The target is an HTH marR-type domain-containing protein from Gemmata.

Target sequence: MPDQFDTREARTRAVLALLAAKGALSAGRIAAELRTTRDAVTRCLALPLFEPATPGRRTRYQLSEAGRRAVDELTK

Starting antibody Fv, numbered sequentially along each chain: VH: QVQLQQPGTELVKPGASVKLSCKASGYKSLISLNHWVKQRPGQGLEWIGHILPLIDFTNYNEKFKRMATLTVDKSSSTAYMQLSSLTSEDSAVYYCARDGESGYDFIAYWGQGTSVTVSS VL: EIQMTQTTSSLSASLGDRVTISCRASQDISNALNWYQQKPDGTVKLLIYYASTLDSGVPSRFSGSGSGTDYSLTISNLEQEDIATYFCQQNEFYSTTFGGGTKLEIK

Predicted structure:
Amino acid sequence: MPDQFDTREARTRAVLALLAAKGALSAGRIAAELRTTRDAVTRCLALPLFEPATPGRRTRYQLSEAGRRAVDELTK
Amino acid sequence: QVQLQQPGTELVKPGASVKLSCKASGYKSLISLNHWVKQRPGQGLEWIGHILPLIDFTNYNEKFKRMATLTVDKSSSTAYMQLSSLTSEDSAVYYCARDGESGYDFIAYWGQGTSVTVSS
Amino acid sequence: EIQMTQTTSSLSASLGDRVTISCRASQDISNALNWYQQKPDGTVKLLIYYASTLDSGVPSRFSGSGSGTDYSLTISNLEQEDIATYFCQQNEFYSTTFGGGTKLEIK
């Protein structure tokens, strides 16, 4: 599946925005929604902007506190 | 309280385009997804697509990808959907809607819909 | 895409009745199932999200249940204002999809 993002920064911004809007999501759902690869999403999710969500469903990711601050900066 | 204002009706000729508006009042979040949903008379709801205003990111139901274009004017808190090359099959009510602010994945706020009539 | 089936398209019941509306997904949607009410005037409102959580201000006579592929909306003690069409929606898989709707009429 082709990756529609020109840069890693653009993809990271998109993951931040999506998780801010929808809450915790799996890497596969993020990749499908953003029309990018699971591998590219997994690399983004390694950043300190994201963290694993509370147990319950198979591995989902949410914004860390740093991620929430990054979203706040984007809304300025 | 979020409210979404849509014009009540639009009359359009076959082959033409129409741009539907959806003005949000009382709330100007760039984070929540804005959705568009179609309903033909006596039929169910069909998701057309959504836009994530923060980064102007759009996703479309494949059925509508060639005819619908979603945009947002952030300064006026107005979402738009342009529908092109209209036929009588496109006569329907078109709802705009937004996700809730809780971070849960559900459509919390709905406009009253715009009734589009494509007449020859 | 995920198919959402509401087998019953129309349903008649009496005031005070308990009514159950069914919704089946073509594959497991892990409780990412929402219910919406559309009044006869076209007004749409969220009733229930995540299969069983009532939205704020929704009367407690509404309840949601189910898991996996099978979900239900129950209205206990049916009232006149409950005349509406009820839609389920899955939001586990991109692209989100709605059921065909179940129109509820009062006898």

All structures and binding effects described here are computed, not measured in a laboratory.

## Design 1: VH 54

Mutating VH leucine 54 to glutamate is predicted to be deleterious. In CDR-H2, Leu54 rests against target Ala17, Leu74 and Thr75. The variant cannot be placed reliably, but a charge probably suits this largely nonpolar patch poorly.

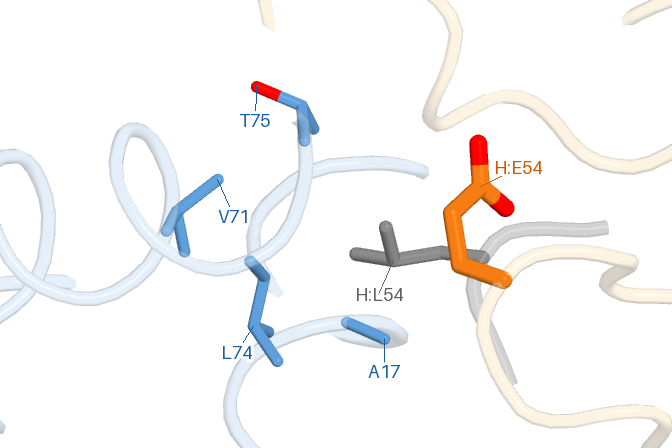
VH leucine 54 to glutamate near target Ala17, Leu74 and Thr75, with the old side chain gray, the new one orange and target residues blue. The close-ups each come from a single predicted structure, whose polar contacts are dashed; the description keeps to bonds found in a majority of the models.

## Design 2: VH 52 and 57

Together, VH leucine 52 to glutamate and phenylalanine 57 to leucine are computed to be highly unfavorable. In CDR-H2, Leu52 touches target Ala17, while Phe57 spans target Gln4, Phe5, Leu34 and Arg35. No dependable complex emerges; burying a charge, losing the ring, or both could be responsible.

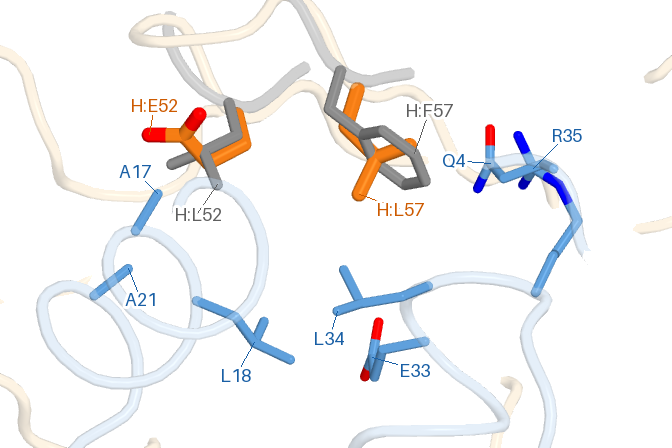
VH leucine 52 to glutamate and phenylalanine 57 to leucine, near target Ala17, Leu34 and Arg35.

## Design 3: VH 31 and 59

With VH isoleucine 31 to valine and asparagine 59 to alanine, predicted binding is much weaker. Ile31 in CDR-H1 contacts target Ala20, Ala21 and Thr75. Asn59 in CDR-H2 hydrogen-bonds to target Arg35 and the Glu33 backbone, which alanine's methyl cannot do. The new arrangement is uncertain, and this pair alone cannot assign blame.

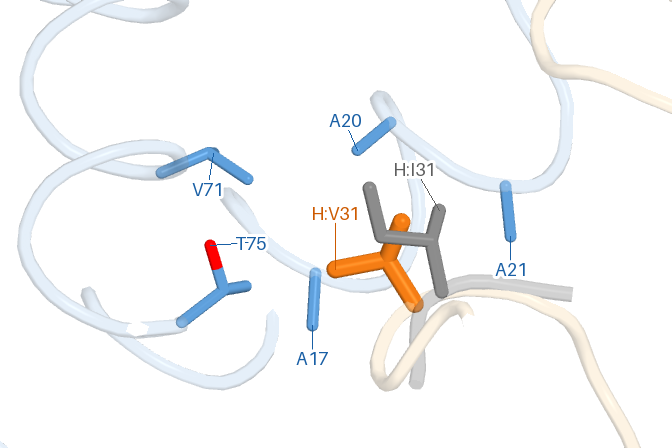
VH isoleucine 31 to valine near target Ala20, Ala21 and Thr75.

## Design 4: VL 30

VL serine 30 to aspartate is predicted to be beneficial. The CDR-L1 serine only grazes target Arg57, whereas aspartate forms a salt bridge with target Arg60. Complementing this basic patch likely explains the gain, and this design becomes the parent sequence.

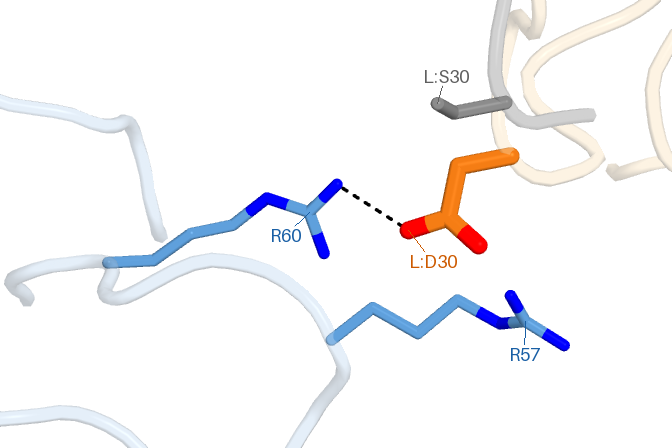
VL serine 30 to aspartate beside target Arg57 and Arg60.

## Design 5: VH 57

Changing VH phenylalanine 57 to isoleucine is expected to hurt badly. The complex is no longer modelled convincingly. A smaller, branched side chain probably cannot replace the flat ring against target Gln4, Phe5, Leu34 and Arg35.

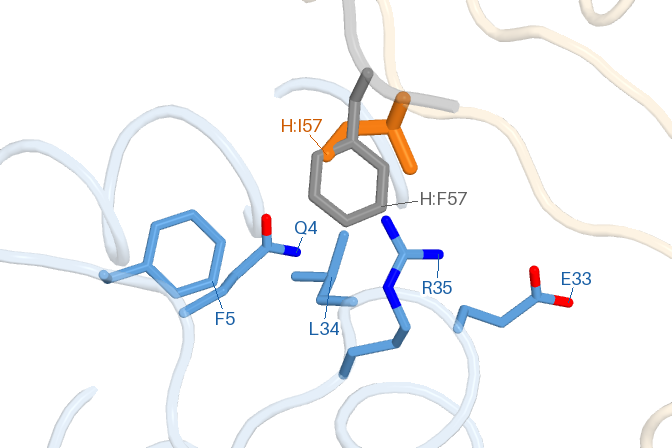
VH phenylalanine 57 to isoleucine among target Gln4, Phe5, Leu34 and Arg35.

## Design 6: VH 59 and VL 92

Pairing VH asparagine 59 to glutamate with VL glutamate 92 to aspartate is predicted to be very damaging. In the parent sequence, Glu92 of CDR-L3 forms salt bridges with target Arg58 and Arg60, and its backbone bonds to target Arg29. The variant's placement is unresolved. Aspartate may fall short of the arginines, or glutamate at VH 59 may fail because it cannot donate a hydrogen bond.

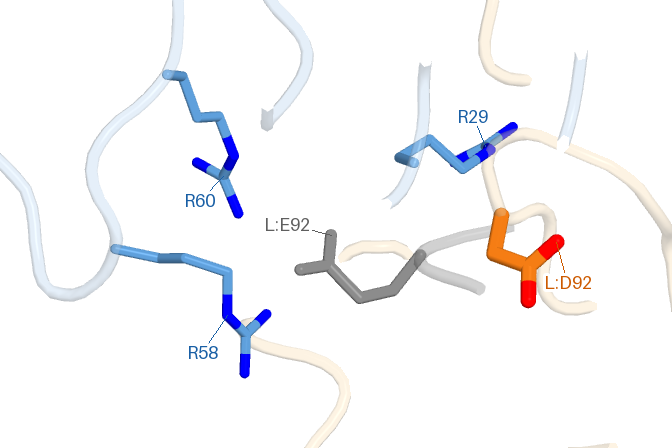
VL glutamate 92 to aspartate, overlaid on the parent pose, near target Arg29, Arg58 and Arg60.

## Design 7: VH 31

On its own, VH isoleucine 31 to valine is computed to be favorable. Isoleucine reaches target Ala20, Ala21, Val71 and Thr75; valine keeps only Ala20. However, VH Leu30 now meets target Thr75 and VH Asp99 pairs with target Lys22, although VL Glu92 loses its backbone bond to target Arg29.

The smaller residue may let neighboring loops settle better, and the result points to VH Ala59 as the likely problem in design 3. Valine joins the parent sequence.

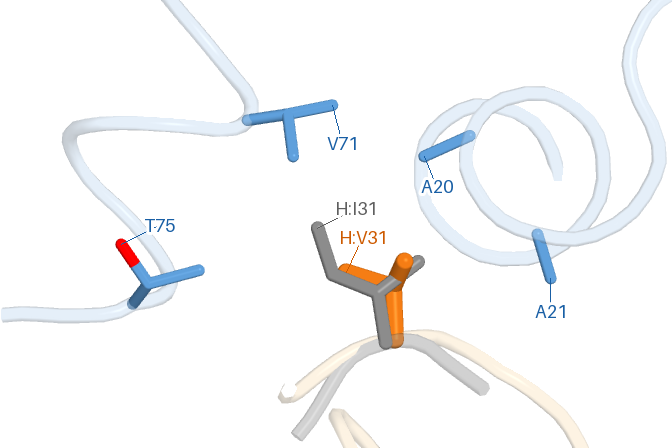
VH isoleucine 31 to valine beside target Ala20, Ala21, Val71 and Thr75.

## Design 8: VH 59

VH asparagine 59 to arginine is predicted to be strongly deleterious. No trustworthy structure results, but a long cation would plausibly crowd and repel target Arg35, which asparagine engages along with the target Glu33 backbone.

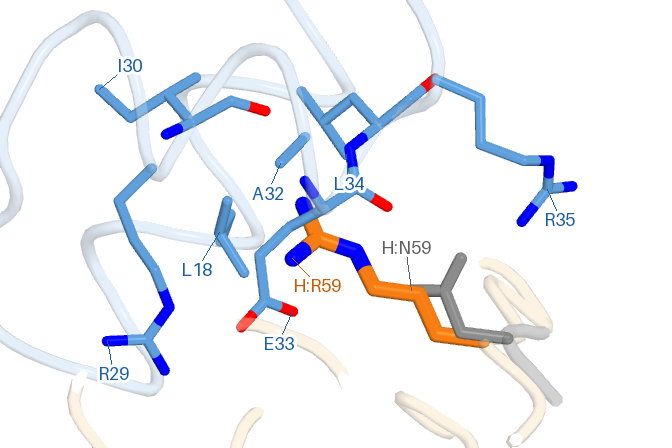
VH asparagine 59 to arginine, overlaid on the parent pose, near target Glu33 and Arg35.

## Design 9: VH 103 and 105

Predicted binding is weaker after mutating VH glycine 103 to proline and aspartate 105 to glycine. In CDR-H3, Gly103 bonds backbone to backbone with target Ala20 and Ala21; proline bonds to target Ala24 instead. VH Asp105 forms salt bridges with target Lys22 and Arg29, whereas glycine offers only a backbone bond to Lys22.

Elsewhere, VH Asn59 and VL Asp30 gain contacts, while VH Phe57 leaves target Phe5. Lost charge pairing may outweigh the gains, though neither mutation is isolated.

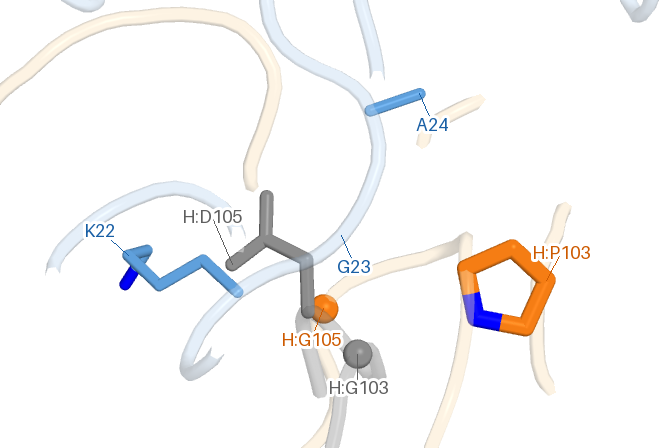
VH glycine 103 to proline and aspartate 105 to glycine near target Lys22 and Ala24, with the parent overlaid on the new pose.

## Design 10: VH 55

VH isoleucine 55 to proline is computed to be very unfavorable. Ile55 in CDR-H2 lies against Ala14 and Ala17 on a target helix. Proline may lose this packing or distort the loop, though the model is too uncertain to show which.

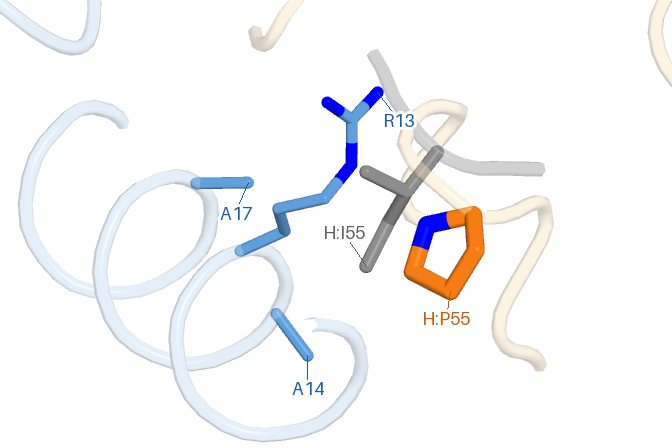
VH isoleucine 55 to proline beside target Arg13, Ala14 and Ala17.

## Design 11: VH 55 and VL 91

Combining VH isoleucine 55 to proline with VL asparagine 91 to alanine is expected to hurt greatly. Asn91 in CDR-L3 bonds through its backbone to target Arg29, and the variant has no reliable geometry. Since proline alone produces a large predicted loss, the alanine's effect remains unknown.

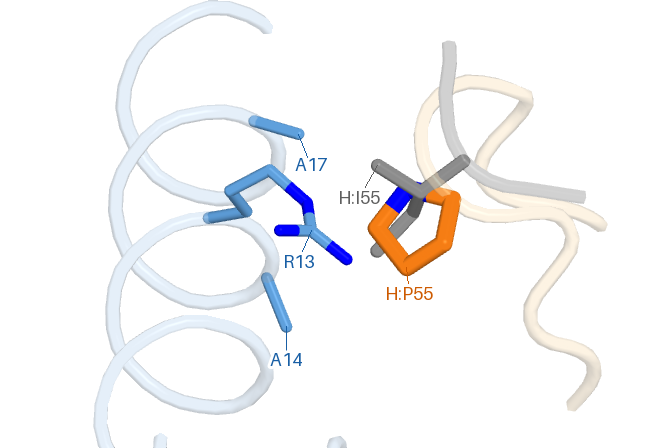
VH isoleucine 55 to proline near target Ala14 and Ala17.

## Design 12: VH 102 and 105

VH serine 102 to asparagine plus aspartate 105 to glycine is predicted to be severely damaging. Ser102 in CDR-H3 only brushes target Ala20 and Ala21, and the new contacts cannot be established. As in design 9, removing the salt bridges to target Lys22 and Arg29 is a plausible cause, but the bulkier asparagine may contribute.

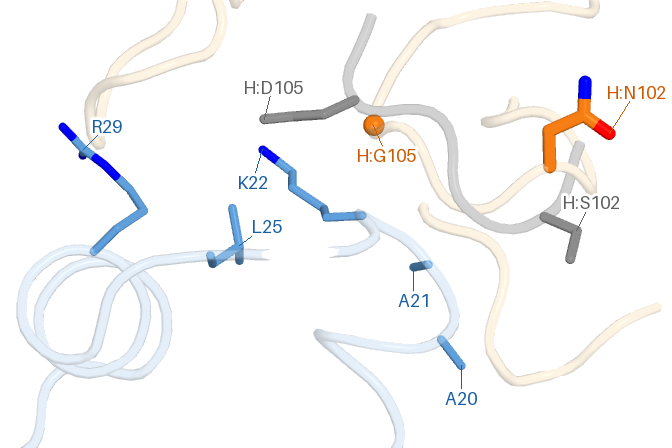
VH serine 102 to asparagine and aspartate 105 to glycine, near target Ala20, Lys22 and Arg29.

## Design 13: VL 28 and 94

Mutating VL aspartate 28 to phenylalanine and tyrosine 94 to glycine is predicted to be advantageous. In CDR-L1, position 28 trades a salt bridge with target Arg57 for packing against it. In CDR-L3, tyrosine leans on target Glu33, while glycine merely skims target Arg29, Ala32 and Glu33.

Aromatic rings can stack well on arginine, and glycine may relax the loop, but the contacts do not clearly explain the gain or credit either mutation. Both enter the parent sequence.

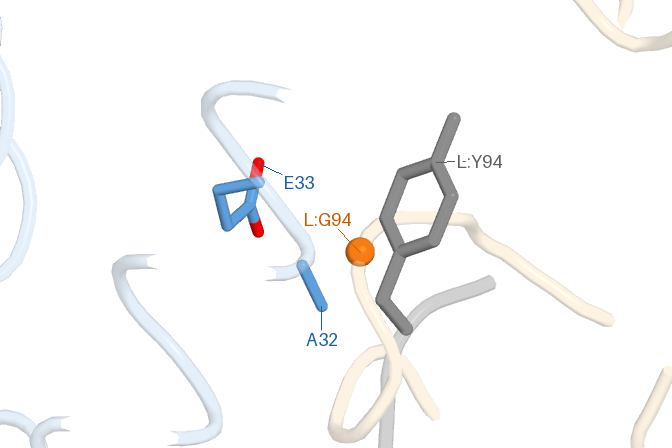
VL tyrosine 94 to glycine beside target Ala32 and Glu33.

## Design 14: VH 103

VH glycine 103 to lysine makes predicted binding far weaker. Glycine brings its backbone close enough to bond with target Ala20 and Ala21. Lysine yields no credible complex, perhaps because this approach needs glycine's small size or flexibility, which proline also lacks.

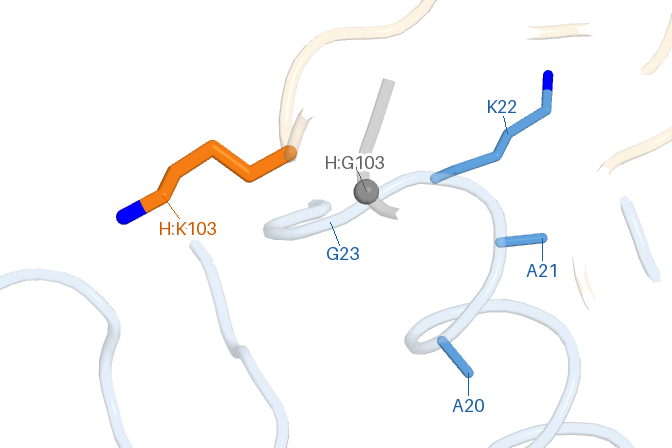
VH glycine 103 to lysine near target Ala20, Ala21 and Lys22.

## Design 15: VL 91

VL asparagine 91 to aspartate is computed to be strongly unfavorable. The parent's bond to target Arg29 uses the backbone, which aspartate retains, and the variant's pose is doubtful, so the contacts leave this unexplained. The amide may help shape the loop.

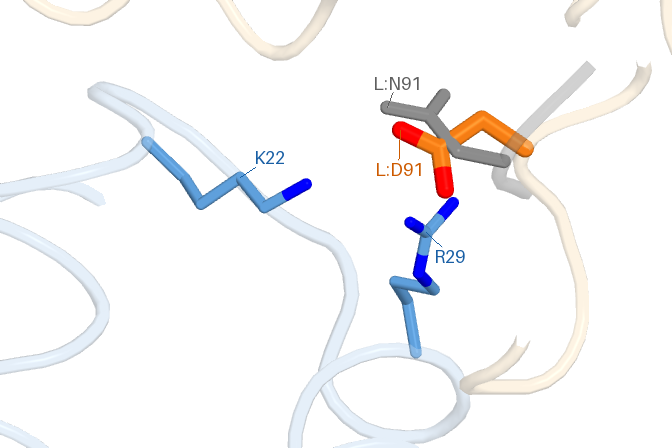
VL asparagine 91 to aspartate near target Lys22 and Arg29.

## Design 16: VH 104

Changing VH tyrosine 104 to histidine is predicted to be neutral. Both residues make the same backbone hydrogen bond from CDR-H3 to target Ala21, suggesting that either ring serves. The parent sequence keeps tyrosine.

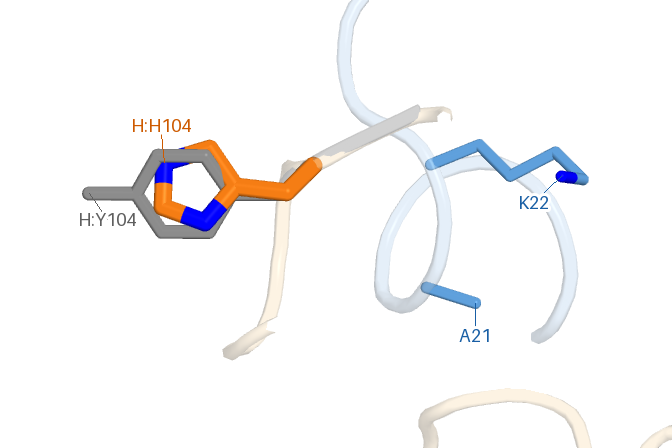
VH tyrosine 104 to histidine beside target Ala21 and Lys22.

## Design 17: VL 92

Alone, VL glutamate 92 to aspartate is predicted to be highly deleterious. In the current parent sequence, Glu92 again bonds through its backbone to target Arg29; aspartate leaves the complex poorly defined. Charge is unchanged, so reach or loop conformation probably matters, as it may have in design 6.

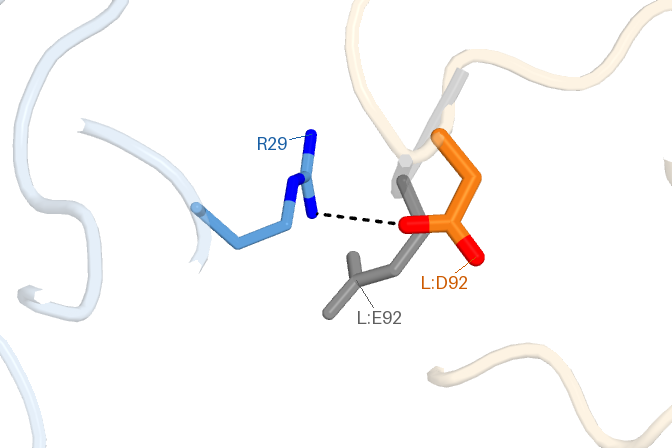
VL glutamate 92 to aspartate beside target Arg29.

## Design 18: VH 55 and 57

VH isoleucine 55 to valine with phenylalanine 57 to leucine is expected to hurt. Valine retains target Ala14 and Ala17 and adds Arg13, while leucine keeps target Phe5 and Leu34 but loses Gln4 and Arg35. VH Asn59 gains a bond to target Glu33, but VH Val31 and Leu52 lose target Ala21 and Leu18, respectively. Reduced packing is the likely cost, though either mutation could contribute.

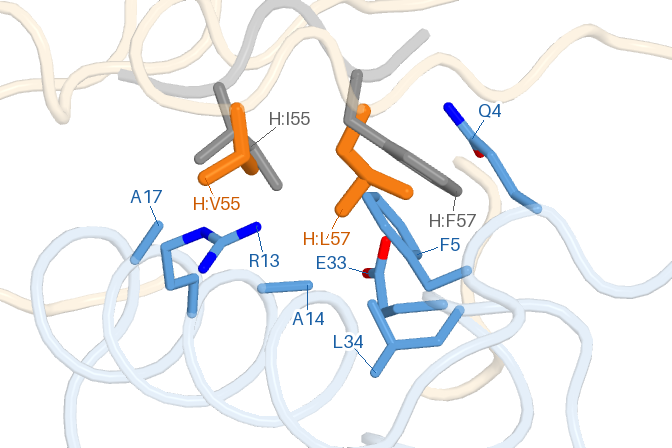
VH isoleucine 55 to valine and phenylalanine 57 to leucine, near target Phe5, Ala14, Ala17 and Leu34.

## What the predictions favor

Design 13 is the best overall, carrying VH Val31 with VL Phe28, Asp30 and Gly94. Its predicted binding is much stronger than that of the starting Fv, and its interface is modelled with moderate confidence.

Final sequence: VH: QVQLQQPGTELVKPGASVKLSCKASGYKSLVSLNHWVKQRPGQGLEWIGHILPLIDFTNYNEKFKRMATLTVDKSSSTAYMQLSSLTSEDSAVYYCARDGESGYDFIAYWGQGTSVTVSS VL: EIQMTQTTSSLSASLGDRVTISCRASQFIDNALNWYQQKPDGTVKLLIYYASTLDSGVPSRFSGSGSGTDYSLTISNLEQEDIATYFCQQNEFGSTTFGGGTKLEIK

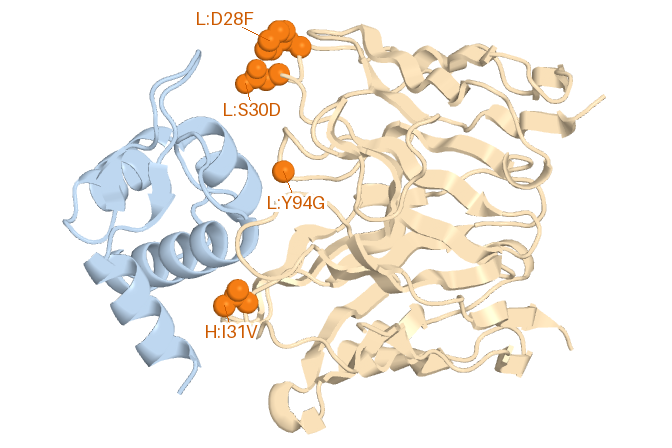
The final complex, with the target pale blue, the binder pale orange and mutated side chains as orange spheres.

The predictions favor a hydrophobic CDR-H2, with VH Leu52, Leu54 and Ile55 around target Ala17 and aromatic VH Phe57 against target Phe5 and Leu34. Nearby, valine is preferred to isoleucine at VH 31. For polar contacts, they favor the amide of VH Asn59 at target Glu33 and Arg35, glycine at VH 103 for close backbone pairing, and probably an acid at VH 105 for target Lys22 and Arg29. In VL, they favor Asp30 near the target's arginines, Asn91 and Glu92 left intact, and Phe28 with Gly94 as a pair.

They argue against charge or proline in the hydrophobic patch, replacing the VH Phe57 ring with an aliphatic side chain, and adding bulk at VH 103. Even conservative changes to aspartate at VL 91 or 92 are predicted to be costly, so a nearby target arginine is not enough to make an acid suitable.